Editing a nanobody against a bacterial toxin

The target is restriction endonuclease fold toxin 9, a bacterial protein, and the sequence here may cover just one domain of it. The nanobody's site is made mostly of loops, where aromatic and charged side chains lie among several glycines.

Target sequence: MEIRWLIFYVIEPFKSGSILNYQIHKYIIRSKTYTKSSLKLGRQMHKQYMAHLHNPTKGRYKEYNEIPGIRPDFVDFNTGTIYELKPYNPRAIAQGKRQLKKYKRIFEQERGGKWKTVLHVY

Starting nanobody: QVQLQESGGGLVQAGGSLRLSCAVSGITSSIGPMYWYRQAPGKQRELVAIIFGGGGTNYADSAKGRFTISRDNTKNTVYLQMDNLKPEDTAVYYCNAFANPTSYWGQGTQVTVSS

A model of the two together, with the target as the first chain:
Amino acid sequence: MEIRWLIFYVIEPFKSGSILNYQIHKYIIRSKTYTKSSLKLGRQMHKQYMAHLHNPTKGRYKEYNEIPGIRPDFVDFNTGTIYELKPYNPRAIAQGKRQLKKYKRIFEQERGGKWKTVLHVY
Amino acid sequence: QVQLQESGGGLVQAGGSLRLSCAVSGITSSIGPMYWYRQAPGKQRELVAIIFGGGGTNYADSAKGRFTISRDNTKNTVYLQMDNLKPEDTAVYYCNAFANPTSYWGQGTQVTVSS
């Protein structure tokens, strides 16, 4: 497997003071094959995704389901950030960007303010 | 049993300042975003400012540069410092606190700005 550098980007980054963790999708360097979309692998990856950060008493929610019609993979009310996980392939990445744009619009309508979005890949 | 108590409203001349406060009590869970809204007579309620639990803020265009939202998480209290007030800022100002999944509203405090 030959290593090649890839650049990813956060779909709709927002200011939260200085941009400290901006780099997750800004500059990720890998040289591997795309991840095929798979129900089995997808369920495995989503089960673990940010699970250790789930803490409603701290305003952090895995698989947030309080808004009808959407279920973001993770929401952090302390930072106003919506997260989604997709396999690393062009079609899934495009779908993830579209989903996050929809979630941002709905959260801004339902909760007010400007919300940030982050796309993670596996 | 959840209570939001707004204070600091009143009558002020144009160009003046007011500081609104809103204390939240009776909530046992974490409060996320806190908000100030306002509603002028015959108008729809509009968002003025939001402050997230981590301190990030957003402002309506009408408030930018004149109003400052802040919070004290140890007191579950949100503030709105309003400077350079204009007659068009006259409204009932409402505090809102979001503690997932519920939003809680205060009764409002009247702000009246005379010319």

Every structure and binding outcome here comes from computation, and none has been measured. Each variant is made from the baseline, meaning the best design so far, and compared with it. Edits are always on the nanobody, in or beside its binding loops, CDR1, CDR2 and CDR3. Numbering runs sequentially along each chain and follows no antibody scheme.

With Y35L, G54P and N58S, affinity for the target will probably decrease. In the baseline, Y35 of CDR1 hydrogen-bonds to the backbone of target R111, while G54 and N58 of CDR2 bond to the backbones of target N78 and K114. Leucine has no hydroxyl, proline constrains the loop and serine has less reach, so any of those bonds could suffer. The variant cannot be placed reliably on the target, which leaves its own contacts unknown.

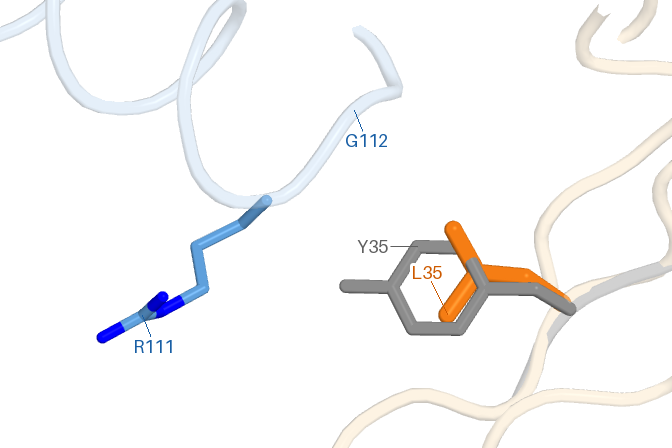
Y35L near target R111 and G112, overlaid on the baseline pose, with the old side chain gray, the new one orange and the target's residues blue. Throughout, dashed lines are the polar contacts of just the one model drawn; the description keeps to bonds found in a majority of the models.

Following Y35N and G54V, predicted binding is reduced. Asparagine is polar but probably too short to replace a tyrosine lying against target R111 and G112. Branched valine may resist the backbone shape that lets G54 meet target N78. No dependable pose emerges to test either idea.

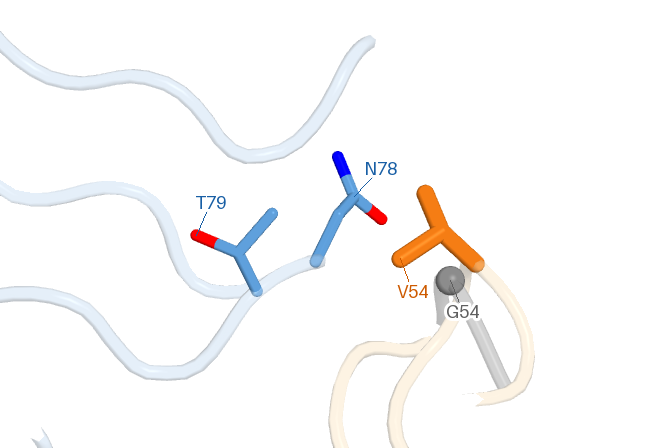
G54V beside target N78 and T79.

The computed outcome for G53N and P101H, compared with the baseline, is a loss. G53 in CDR2 only grazes target F77 and N78, and P101 in CDR3 rests against target E66. The new arrangement is uncertain, but glycine and proline both strongly influence backbone geometry, so replacing them may reshape the loops.

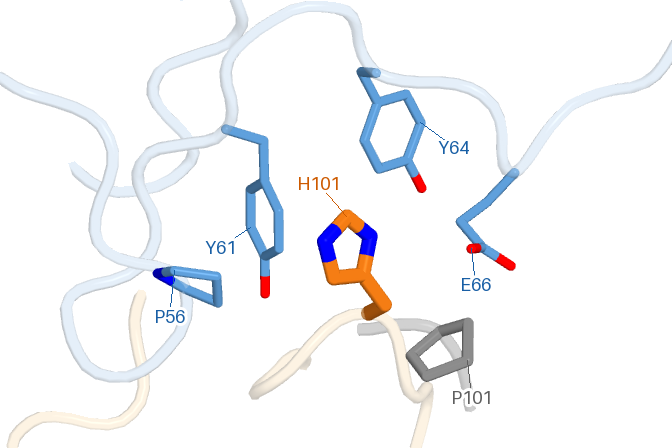
P101H among target P56, Y61, Y64 and E66.

With F52I and G53S, affinity is expected to fall. The ring of F52 in CDR2 lies against target G80 and W115, a surface that a smaller, branched isoleucine may cover poorly. Serine also removes some flexibility next door. Without a trustworthy pose, the contacts cannot say which matters more.

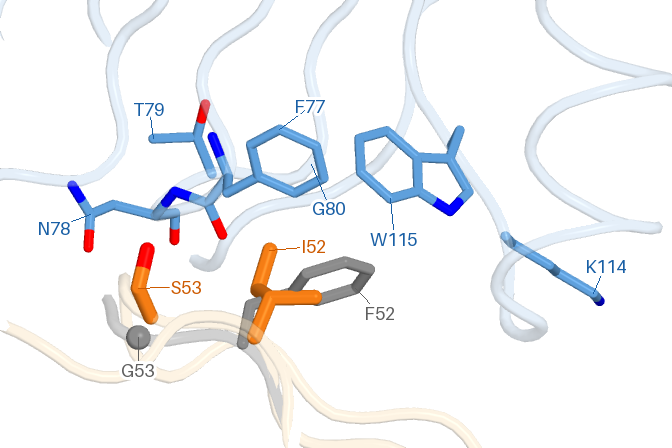
F52I and G53S overlaid on the baseline pose, near target F77, N78, G80 and W115.

After I50V and N58D, modelled binding is weaker. Both original CDR2 residues touch target G113, and N58 also bonds to the backbone of target K114. Glycine has no side chain to reach toward the nanobody, so trimming isoleucine to valine could leave a gap. This is tentative, since aspartate adds a charge at the same time and the variant's placement is unresolved.

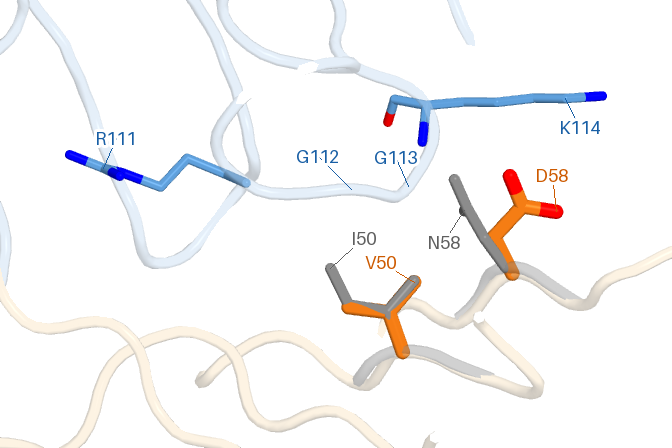
N58D and I50V overlaid on the baseline pose, along target R111, G112, G113 and K114.

For F98Y and P101F, the predicted result is a loss against the baseline. F98 in CDR3 nestles against target F77 and R111, where an added hydroxyl may lack room or a partner. Phenylalanine at 101 replaces the compact proline beside target E66 with a bulky ring. Neither new side chain can be located with confidence.

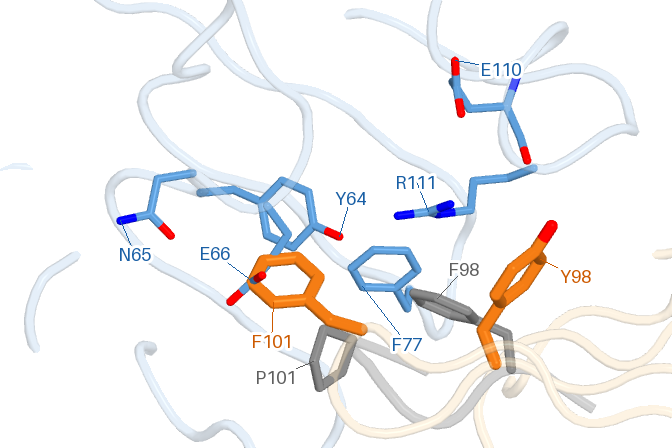
F98Y and P101F overlaid on the baseline pose, near target Y64, E66, F77 and R111.

With G32N, P33L and T102R, affinity is predicted to increase greatly. In CDR1, G32 hardly reaches target F77, whereas N32 sits against it, and L33 keeps the contact that proline makes with the same ring. Fuller burial of F77 is a plausible explanation, although no edit is tested alone. Position 102 in CDR3 has no lasting target contact before or after.

Elsewhere, nanobody S30 loses its contact with target K58, and Y35 its contact with target G112, while G53 now forms a backbone hydrogen bond with target F77. All three edits carry forward into the new baseline.

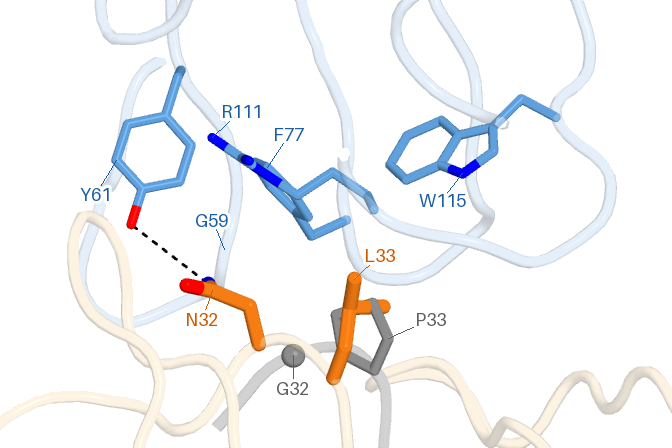
P33L and G32N with target G59, Y61, F77, R111 and W115.

Following S30D and P101K, computed binding is sharply reduced. S30 in CDR1 touches target T57 and hydrogen-bonds to its backbone, a bond that aspartate may be unable to keep. Lysine looks like a natural partner for target E66, but it costs the proline's rigidity. The variant finds no convincing pose, so there is no evidence that those charges pair.

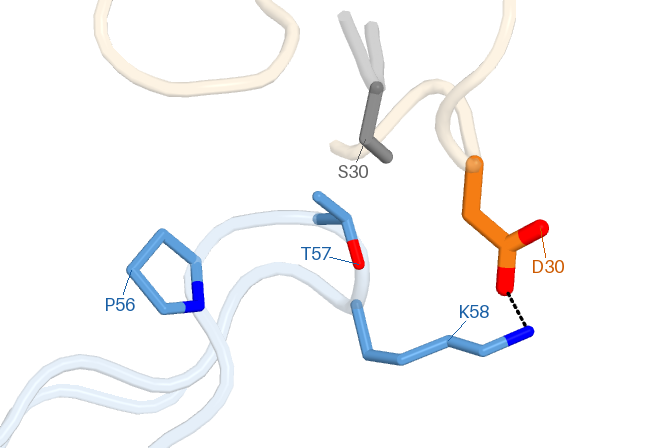
S30D beside target P56, T57 and K58.

The modelled outcome for G53W and N58W is a large loss. In the baseline, these positions bond to the backbones of target F77 and K114. Such bonds need a close approach, which two tryptophans could easily obstruct, though where the rings would end up is unclear.

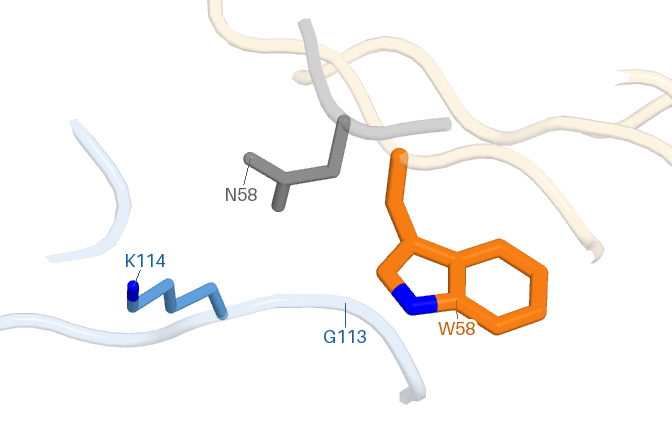
N58W beside target G113 and K114.

With G53S and N100G, expected affinity drops steeply. N100 in CDR3 lies against target Y61 and Y64 and hydrogen-bonds to the latter. Glycine removes that side chain altogether, while serine at 53 may disturb the backbone bond to target F77. Both readings rest on the baseline, as the variant has no reliable pose.

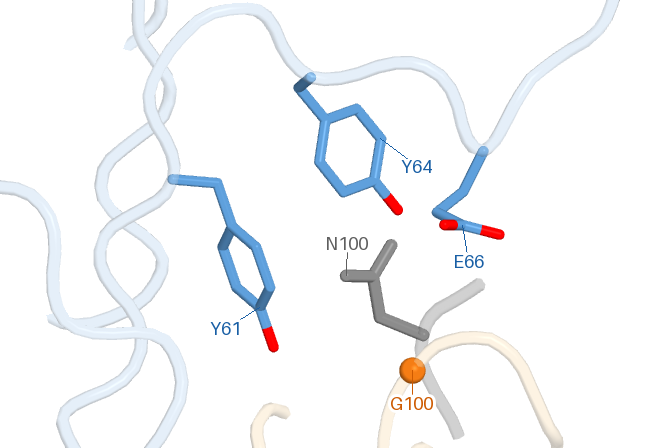
N100G with target Y61, Y64 and E66.

After I50S and G53F, predicted binding is much weaker. Here the new contacts can be read. S50 only brushes target G113, which isoleucine sits firmly against, and F53 leans on target N78 in place of glycine's backbone bond to target F77. Nanobody F52 picks up a contact with target T79, but N58 loses its bond to the backbone of target K114. CDR2 seems to settle differently, with new packing that fails to make up for the lost interactions.

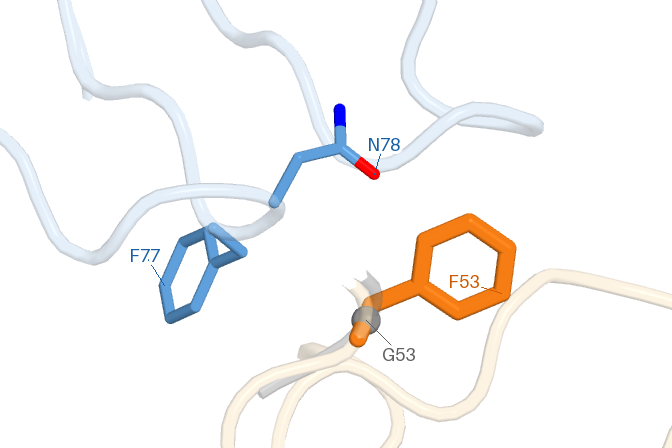
G53F beside target F77 and N78.

For N32M and L33Y, the computed result relative to the baseline is a heavy loss. N32 and L33 both press against target F77. Methionine and tyrosine often suit an aromatic neighbour, but both are larger than the residues they replace and may overfill this spot. The modelled complex is too uncertain to confirm that.

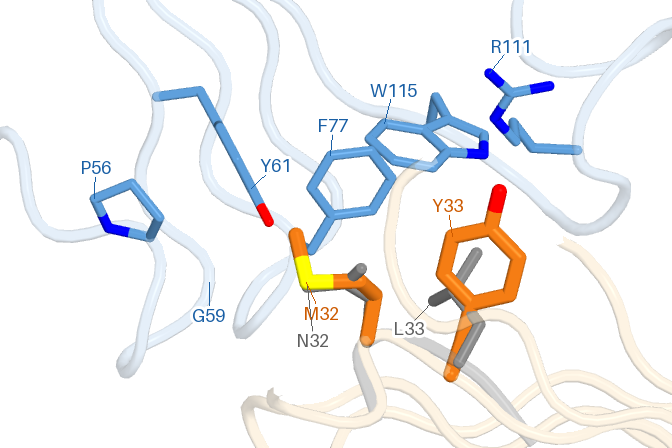
N32M and L33Y overlaid on the baseline pose, near target Y61, F77, R111 and W115.

With S30V, G54S and N58E, affinity is predicted to decrease markedly. Each original residue hydrogen-bonds to the target's backbone, at T57, N78 and K114 respectively. Valine lacks a hydroxyl, serine is less flexible than glycine, and glutamate may be too long even though its charge suits a lysine. No clear pose shows which bonds survive.

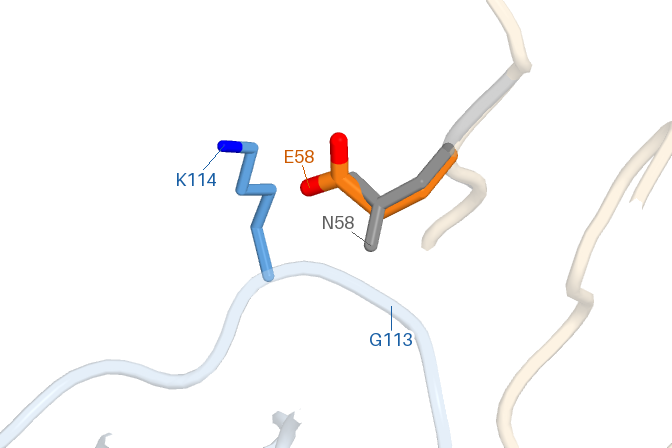
N58E overlaid on the baseline pose, beside target G113 and K114.

Following Y35Q, I50V and N58D, modelled binding is greatly reduced. All three positions face the target stretch from R111 to K114. Glutamine gives up the ring that lies on target R111, and valine has less reach toward target G113, so the hold on this stretch may loosen in two places. The variant's position is doubtful, and the aspartate's part cannot be separated out.

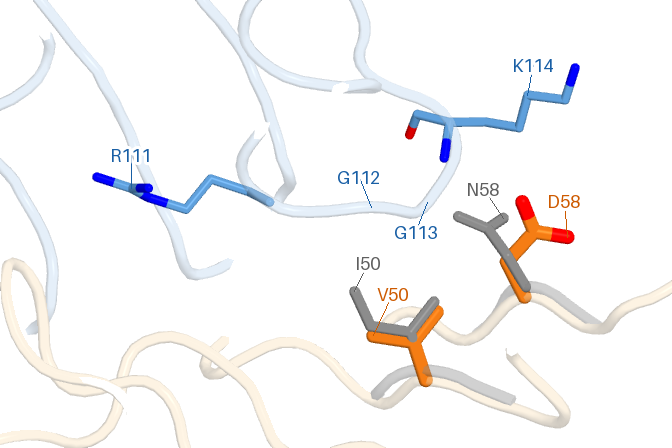
N58D and I50V laid onto the baseline pose, with target residues R111 through K114.

The predicted outcome for I50T, N100R and P101N is a large loss. Threonine offers target G113 less hydrophobic surface than isoleucine does. Arginine may be too long for the place N100 occupies by target Y61 and Y64, and removing the proline beside target E66 could slacken CDR3. These remain inferences, because no credible complex emerges.

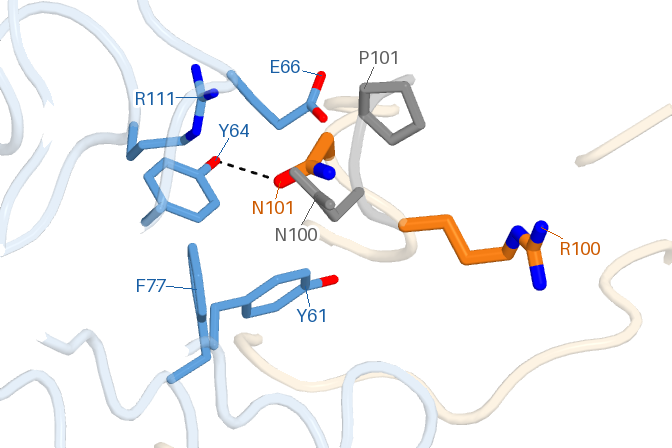
N100R and P101N with target Y61, Y64, E66, F77 and R111.

With N58D and S103D, affinity is expected to increase. S103 in CDR3 has no consistent target contact, but D103 forms a salt bridge with target R111. D58, nearly the same shape as asparagine, keeps the contacts with target G113 and K114, including the backbone bond. Target R111 also gains packing from nanobody L33 and a further hydrogen bond from Y35.

The closer engagement of R111 may explain the gain, though neither edit is isolated. The result also suggests that the earlier losses involving N58D owe more to its companions, which include I50V both times. N58D and S103D both carry forward.

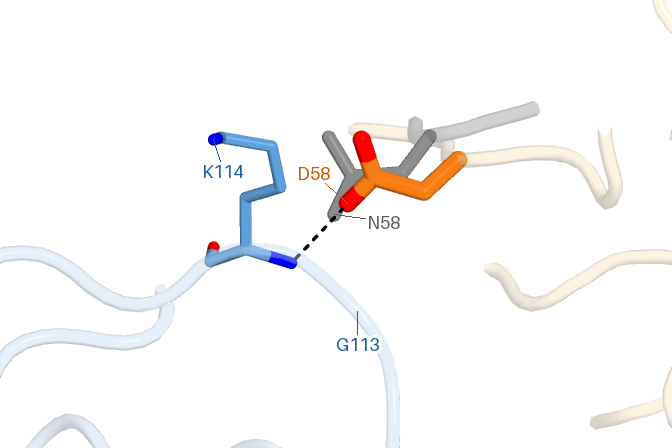
N58D beside target G113 and K114.

The best design overall combines G32N, P33L, N58D, T102R and S103D. It is predicted to bind far better than the starting nanobody, with moderate confidence in the modelled interface.

Final nanobody: QVQLQESGGGLVQAGGSLRLSCAVSGITSSINLMYWYRQAPGKQRELVAIIFGGGGTDYADSAKGRFTISRDNTKNTVYLQMDNLKPEDTAVYYCNAFANPRDYWGQGTQVTVSS

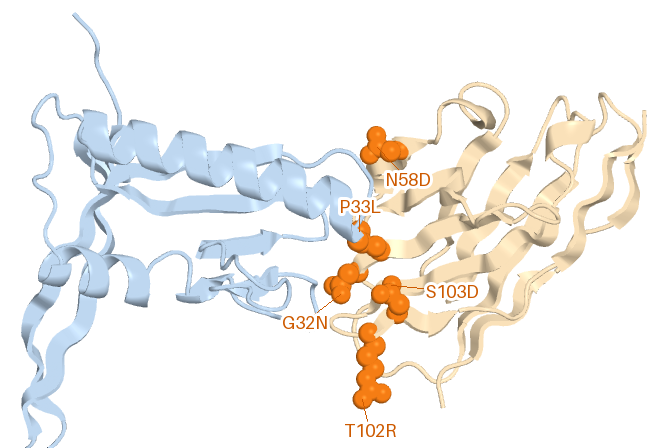
The whole final complex, with the target pale blue, the nanobody pale orange and the side chains that differ from the start as orange spheres.

The predictions favor a binder that surrounds target F77 and R111. On the nanobody, that means a modest side chain such as asparagine at 32 against F77, with leucine at 33 and phenylalanine at 98 touching both residues. Tyrosine at 35 offers R111 a ring and hydrogen bonds, and aspartate at 103 meets its charge.

They also favor a CDR2 that lies close to the target's backbone. Glycines at 53 and 54 bond to target F77 and N78, isoleucine at 50 covers target G113, and phenylalanine at 52 covers target G80 and W115. Position 58 suits a short polar side chain, aspartate or asparagine, that reaches the backbone of target K114. The rest of the interface comes from a small serine at 30 on target T57, a hydrogen-bonding asparagine at 100 by target Y61 and Y64, and proline at 101 on target E66.

Because the edits come in groups, the warnings are less certain for any single position. Still, the predictions argue against adding side chains at 53 or 54, shrinking 50, removing the rings at 35 or 52, putting still larger residues at 32, 33 or 58, and replacing S30, N100 or P101. They favor adding a complementary charge where it leaves the existing packing and backbone bonds in place.